Scientist: The target is an archaeal tRNA (cytidine(56)-2'-O)-methyltransferase: MRPEITVVRLGHRQQRDKRITSHLGLTARAMGASHFVLCGDDDDKVLGTLVDVTETFGGHFTAEHHGKPLGYLRHFAKQGGQIVHLTMYGEDFESTTPKIPTDAPIAVVVGGAKVPGEIYKLANYNIAVGHQPHSEVAALALFLSELMGGVAGSEQFPGARLEVKPHPSGKVVIDHEEDSHTSQ

The starting nanobody is: QVQLVESGGGLAKPGGSLRLSCVATGTIFRINVMGWYRQAPGKDRELVAEIRRGGRTNYADSVKGRFTISRDDAKNAVYLQMSDLKSEDTAVYYCNIRALVKERGIMTLEEYWGQGTRVTVSS

Predicted complex (target, then binder):
Amino acid sequence: MRPEITVVRLGHRQQRDKRITSHLGLTARAMGASHFVLCGDDDDKVLGTLVDVTETFGGHFTAEHHGKPLGYLRHFAKQGGQIVHLTMYGEDFESTTPKIPTDAPIAVVVGGAKVPGEIYKLANYNIAVGHQPHSEVAALALFLSELMGGVAGSEQFPGARLEVKPHPSGKVVIDHEEDSHTSQ
Amino acid sequence: QVQLVESGGGLAKPGGSLRLSCVATGTIFRINVMGWYRQAPGKDRELVAEIRRGGRTNYADSVKGRFTISRDDAKNAVYLQMSDLKSEDTAVYYCNIRALVKERGIMTLEEYWGQGTRVTVSS
Repeated sequence: MRPEITVVRLGHRQQRDKRITSHLGLTARAMGASHFVLCGDDDDKVLGTLVDVTETFGGHFTAEHHGKPLGYLRHFAKQGGQIVHLTMYGEDFESTTPKIPTDAPIAVVVGGAKVPGEIYKLANYNIAVGHQPHSEVAALALFLSELMGGVAGSEQFPGARLEVKPHPSGKVVIDHEEDSHTSQ
Repeated sequence: QVQLVESGGGLAKPGGSLRLSCVATGTIFRINVMGWYRQAPGKDRELVAEIRRGGRTNYADSVKGRFTISRDDAKNAVYLQMSDLKSEDTAVYYCNIRALVKERGIMTLEEYWGQGTRVTVSS
């Protein structure tokens, strides 16, 4: 059974983190999450970017800003959800990920530079993708790949306008709204 | 709540012209696509023309060269200039938008339809 995945980004700073937060959200979607919760600064441009991708590349993906991350996560837990916190200080993801129940929704928490200590206690699992400093985008991608059994296939993205066709030696894209009769 | 208000339909003679207008009102973050669909009696609703943010347009083959779509993002408005009208252009014309809307912190991509405006082309 594929769990419903929400990615929760802590501590977004509108002036500093647009690129990294957008990459986290795009990675979340590409790896099979369905919802993104932005905490810290409210940033309509980031939220719009994450939602706009569904018009072009299909699927269902929603994004929201929430000003109170602990309140959001406590409510998520009360509704039966599992909370996973990605942190280099956690337990190894390869051995820990199989223990996560997949019959309930999962919130994957990705922090910024400083994470409140309450997050560690609230999380059902604190999980490390390695114990060296590295990109939180890489941590999210590797963890979601382990949890979901690989990268989401095209069946998870119905209604795409642009469809990328895998090709060994070139760039092949089908635009379903353009008339294929005008191909070169 | 988003609402679309259409105007400009009516009666025209073959070879004539009409200009349809549609204005979107309500809380909208950004309109990605605006367009016109039509439905003739006994037929399915079909795309007539659409225009994306940034200006890229798409027209049905039956109206290319006769109809021109444009948008005014300051007014959240879309226009269809219909020229060289033919009897087969007779239909109810519906405004359509796809837009980003934020409600209670949640950003979503939503689709909205107008109530329709009738265009009749007869000699």

How does it sit?

Colleague: All structures and binding effects here are computed predictions, not measurements. Numbering runs sequentially along each chain, without an antibody scheme.

The binder covers an acidic helix. Its CDR3 lays L100 and M107 on target G48 and V51, and pairs backbone to backbone with strand residues A63 and H65. Around these, binder R30 forms a salt bridge with target D52, R52 with E55 and E177, R56 with D175, R98 with E55, and K102 with D42 and D44.

Scientist: What do R52Y and R56W do in the binder's CDR2?

Colleague: The mutant ranks worse. Y52 only grazes target R161 and E177, and W56 finds no lasting contact. Both arginines sat near the like-charged R161, but losing their salt bridges probably outweighs that relief.

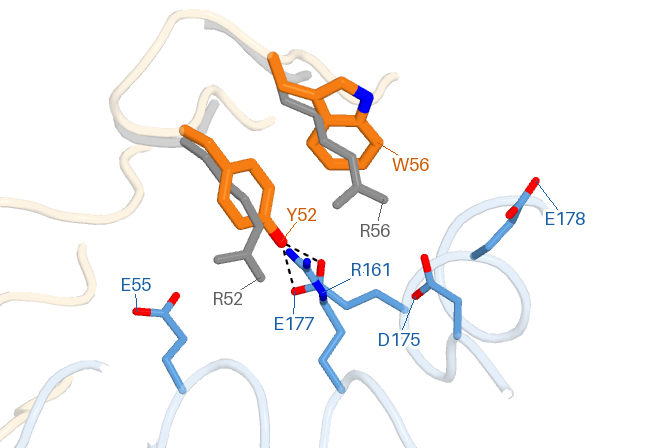
R52Y and R56W near target E55, R161, D175 and E177, with old side chains gray, new ones orange and target residues blue. In every panel, a dashed line is a polar contact in that particular model; a bond that most other predictions lack is treated as absent in the text.

Scientist: And N32R, R98N and M107Y?

Colleague: Predicted binding is greatly reduced, with no reliable placement of the binder. In the start, CDR1's N32 hydrogen-bonds to target D52 and E55, R98 pairs with E55, and M107 nestles against the helix. No single substitution can be blamed.

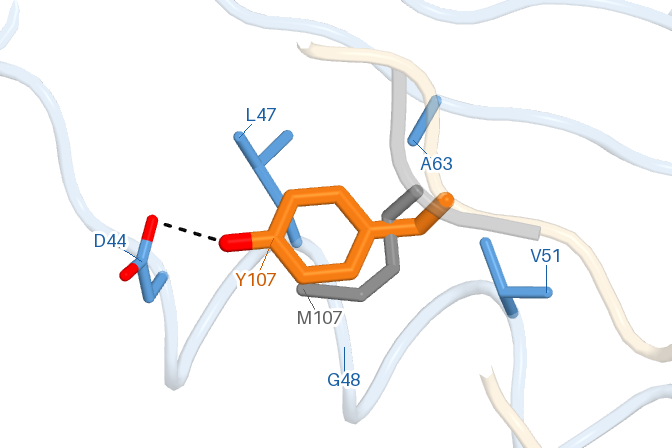
M107Y with target D44, L47, G48, V51 and A63.

Scientist: What about F29Y with E50Y?

Colleague: This ranks better and becomes the incumbent, the design later mutants build on. In CDR1, Y29 rests on target D44 as phenylalanine did. In CDR2, E50 faced the like-charged target E177, whereas Y50 lies against it and forms a hydrogen bond. Trading repulsion for attraction plausibly helps, though the two substitutions aren't separated.

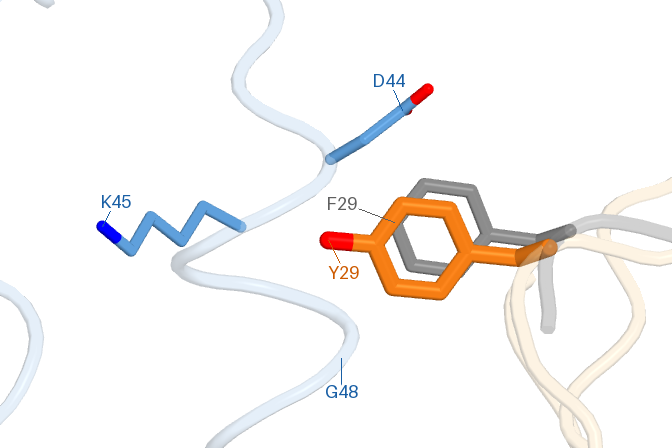
F29Y beside target D44, K45 and G48.

Scientist: How does I106K in CDR3 fare?

Colleague: Predicted binding is improved, so it carries forward. Isoleucine touched target E64, and lysine reaches T62 as well. Its length and positive charge may suit this acidic strand, although no salt bridge appears. Elsewhere, the bridges from binder R52 to E55 and R56 to E178 drop out.

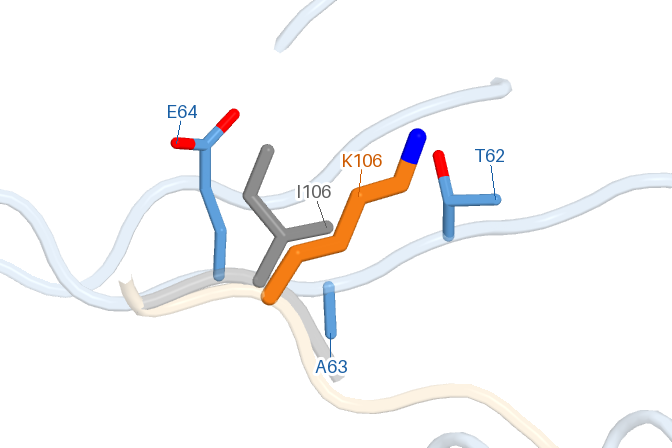
I106K over target T62, A63 and E64.

Scientist: Suppose we add Y50I, L100M and L109R.

Colleague: That ranks worse. M100 adds target D52 to leucine's contacts. L109 only leaned on E55, while R109 bridges to it and reaches V51 and T54. But I50 cannot hydrogen-bond to E177 and scarcely meets it, which may outweigh those gains.

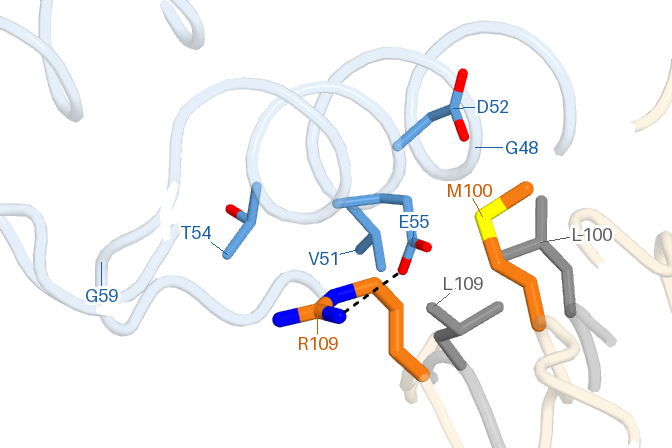
L100M and L109R near target G48, V51, D52, T54 and E55.

Scientist: And K106Y alone?

Colleague: Predicted binding is reduced. Tyrosine hydrogen-bonds to target E64 and touches H35, but gives up T62 and the positive charge. A flexible, charged side chain seems to fit better here.

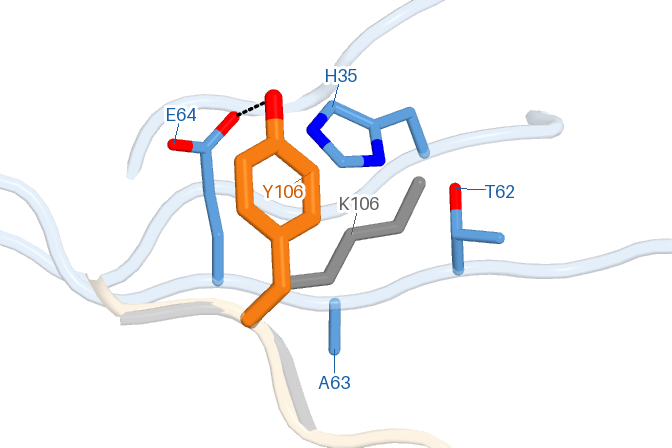
K106Y among target H35, T62, A63 and E64.

Scientist: What happens with M107K?

Colleague: It ranks far worse, and the complex has no dependable pose. Methionine covers target D44, L47, G48 and V51 while its backbone bonds to A63. Lysine is similar in length, but would presumably bury a charge on a largely nonpolar patch.

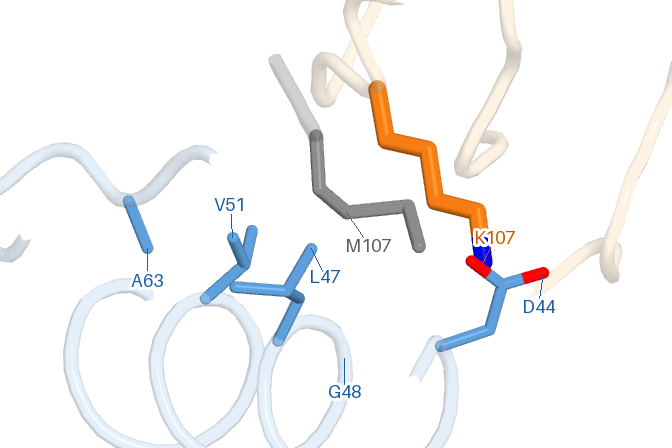
M107K laid onto the incumbent's pose, with target D44, L47, G48, V51 and A63.

Scientist: How about R56K and G105D?

Colleague: The pair ranks worse. K56 keeps the bridge to target D175 and adds one to E178. In CDR3, D105 preserves glycine's backbone bond to H65 and rests against that residue, but brings negative charge close to D42. That repulsion is a plausible cause.

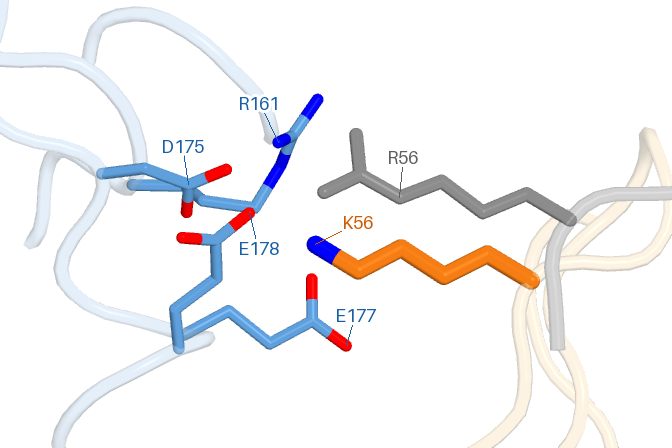
R56K near target R161, D175, E177 and E178.

Scientist: Take Y50F, R52S and K106L together.

Colleague: Predicted binding is reduced, and the binder shifts. Lacking the hydroxyl, F50 hardly touches target E177. S52 loses arginine's bridge to the same residue, and L106 keeps E64 but not T62. Binder R56 also lets go of D175, so CDR2's weakened hold may contribute.

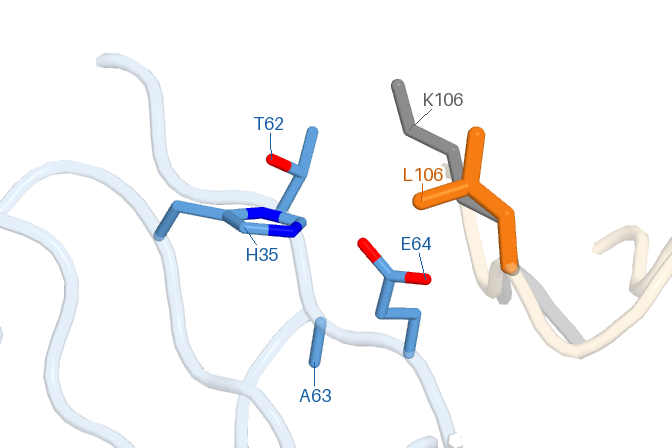
K106L with target H35, T62, A63 and E64.

Scientist: What of Y29W, N32D and L100R?

Colleague: This mutant ranks far worse, with no trustworthy pose. D32 would put an acid where asparagine bonds to target D52 and E55. R100 would force a bulky charge onto G48 and V51, and W29 enlarges the ring beside D44. Any could be responsible.

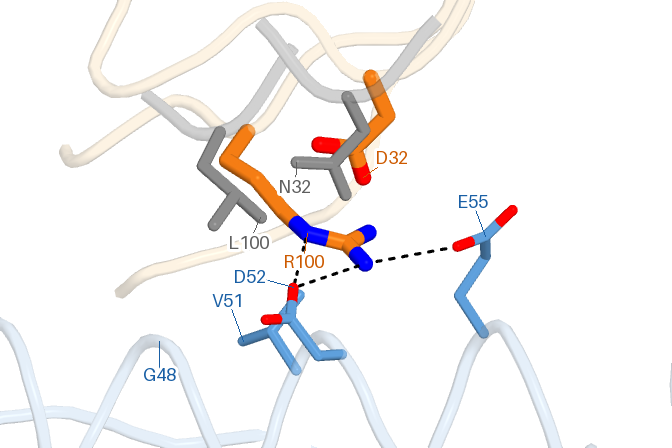
L100R and N32D with target G48, V51, D52 and E55.

Scientist: And Y50G, N58T and K102A?

Colleague: Predicted binding is sharply reduced. G50 loses tyrosine's contact with target E177, and A102 cannot make lysine's bridges to D42 and D44. CDR2's T58, like asparagine, only skims E177 and H181, so the other two are likelier causes.

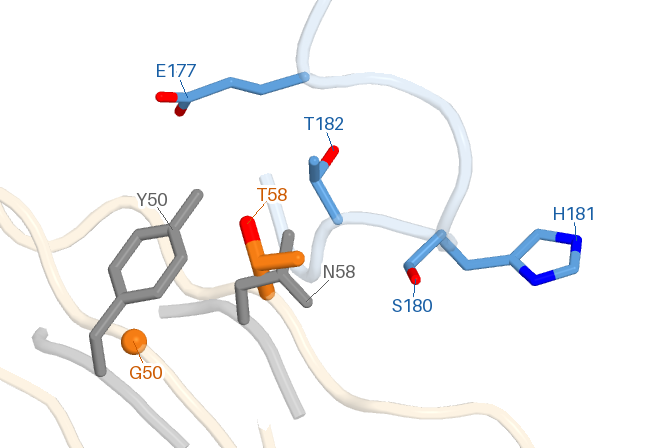
N58T and Y50G near target E177, S180, H181 and T182.

Scientist: Where do R30K, K102D and G105N leave us?

Colleague: With a mutant that ranks far worse. K30 retains the bridge to target D52, and N105 the backbone bond to H65. D102, however, replaces two salt bridges with repulsion from D44, and binder M107 slips off D44 too. The charge reversal is the leading suspect.

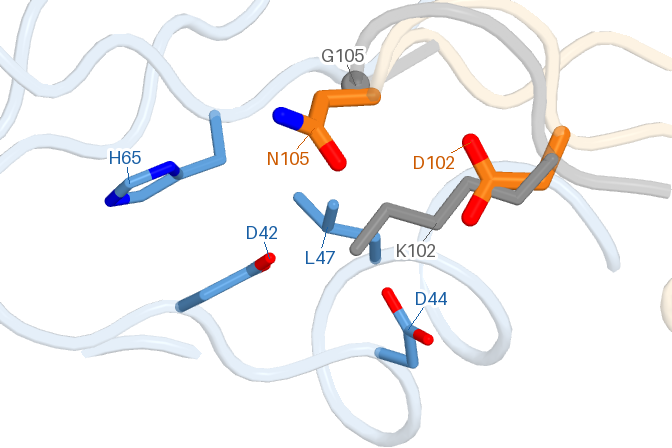
G105N and K102D by target D42, D44, L47 and H65.

Scientist: What about R30K, E103V and L109P?

Colleague: Predicted binding is improved, making this the incumbent. K30 still pairs with target D52, and P109 adds V51 to leucine's contact with E55. Neither residue at 103 holds a steady contact, and binder N32 and R98 lose their bonds to E55, so contacts explain little. Proline may stiffen CDR3, and shedding a glutamate may suit this acidic surface.

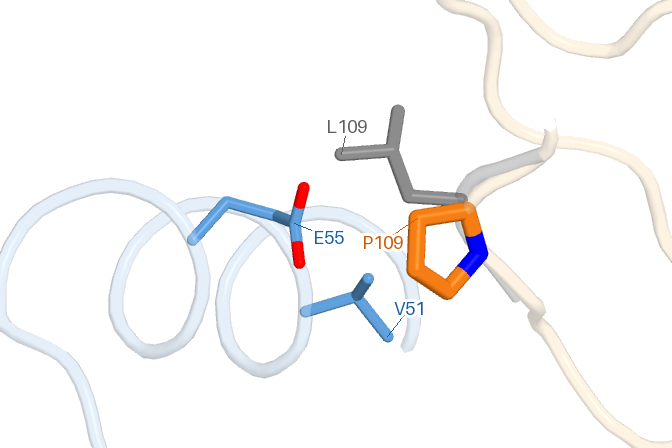
L109P against target V51 and E55.

Scientist: How does R98Y do on that background?

Colleague: It ranks worse. In the incumbent, R98 pairs with target E177, whereas tyrosine makes no persistent contact. The lost charge pairing probably accounts for it.

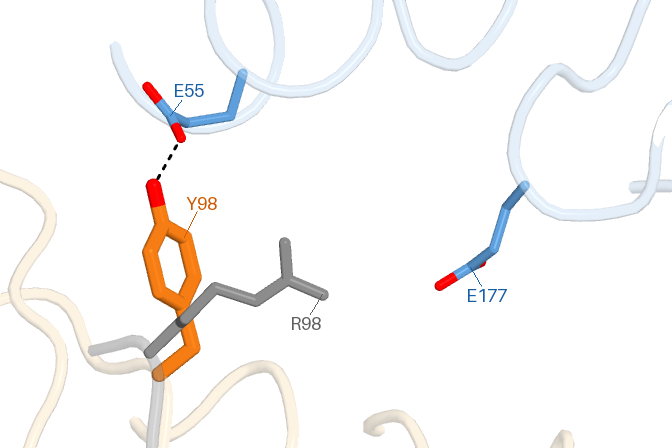
R98Y with target E55 and E177.

Scientist: And R56Y?

Colleague: Predicted binding is essentially unchanged, and the incumbent stays. Arginine bridges to target D175 and E178 but sits near R161, while tyrosine merely brushes E177. Perhaps attraction and repulsion roughly cancel. That hints that R52Y drove the loss when paired with R56W, though tryptophan could behave differently from tyrosine.

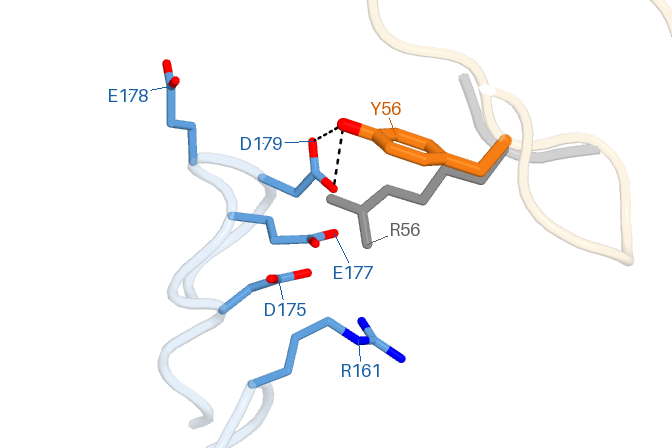
R56Y near target R161, D175, E177 and E178.

Scientist: Which design comes out best overall?

Colleague: The one carrying F29Y, R30K, E50Y, E103V, I106K and L109P. It ranks far better than the start, with a confidently predicted interface.

Its sequence is: QVQLVESGGGLAKPGGSLRLSCVATGTIYKINVMGWYRQAPGKDRELVAYIRRGGRTNYADSVKGRFTISRDDAKNAVYLQMSDLKSEDTAVYYCNIRALVKVRGKMTPEEYWGQGTRVTVSS

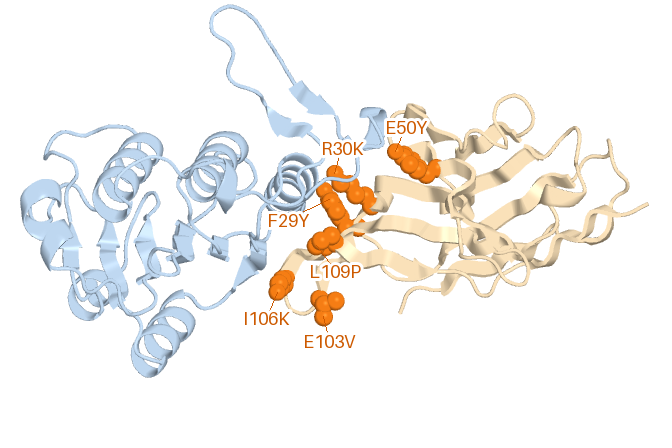
The final complex, with the target pale blue, the binder pale orange and side chains that differ from the start as orange spheres.

Scientist: So what does this target want from a binder?

Colleague: The predictions favor a nonpolar center ringed by partners for its acids. Binder M107 and L100 cover target G48 and V51, with P109 alongside, while the backbones of 105 and 107 pair with the target strand.

Around them, the predictions favor K102 for target D42 and D44, a positive residue at 30 and neutral N32 for D52, and K106 over T62 and E64. Target E177 draws the hydrogen-bonding Y50 together with R52 and R98, while binder position 56 accepts arginine or tyrosine.

Avoid charge in the center, acids facing the target's acids, and tyrosine at 98 or 106. The evidence is firmest at 98, 106 and 107, where substitutions stand alone; most other preferences are inferred from combinations.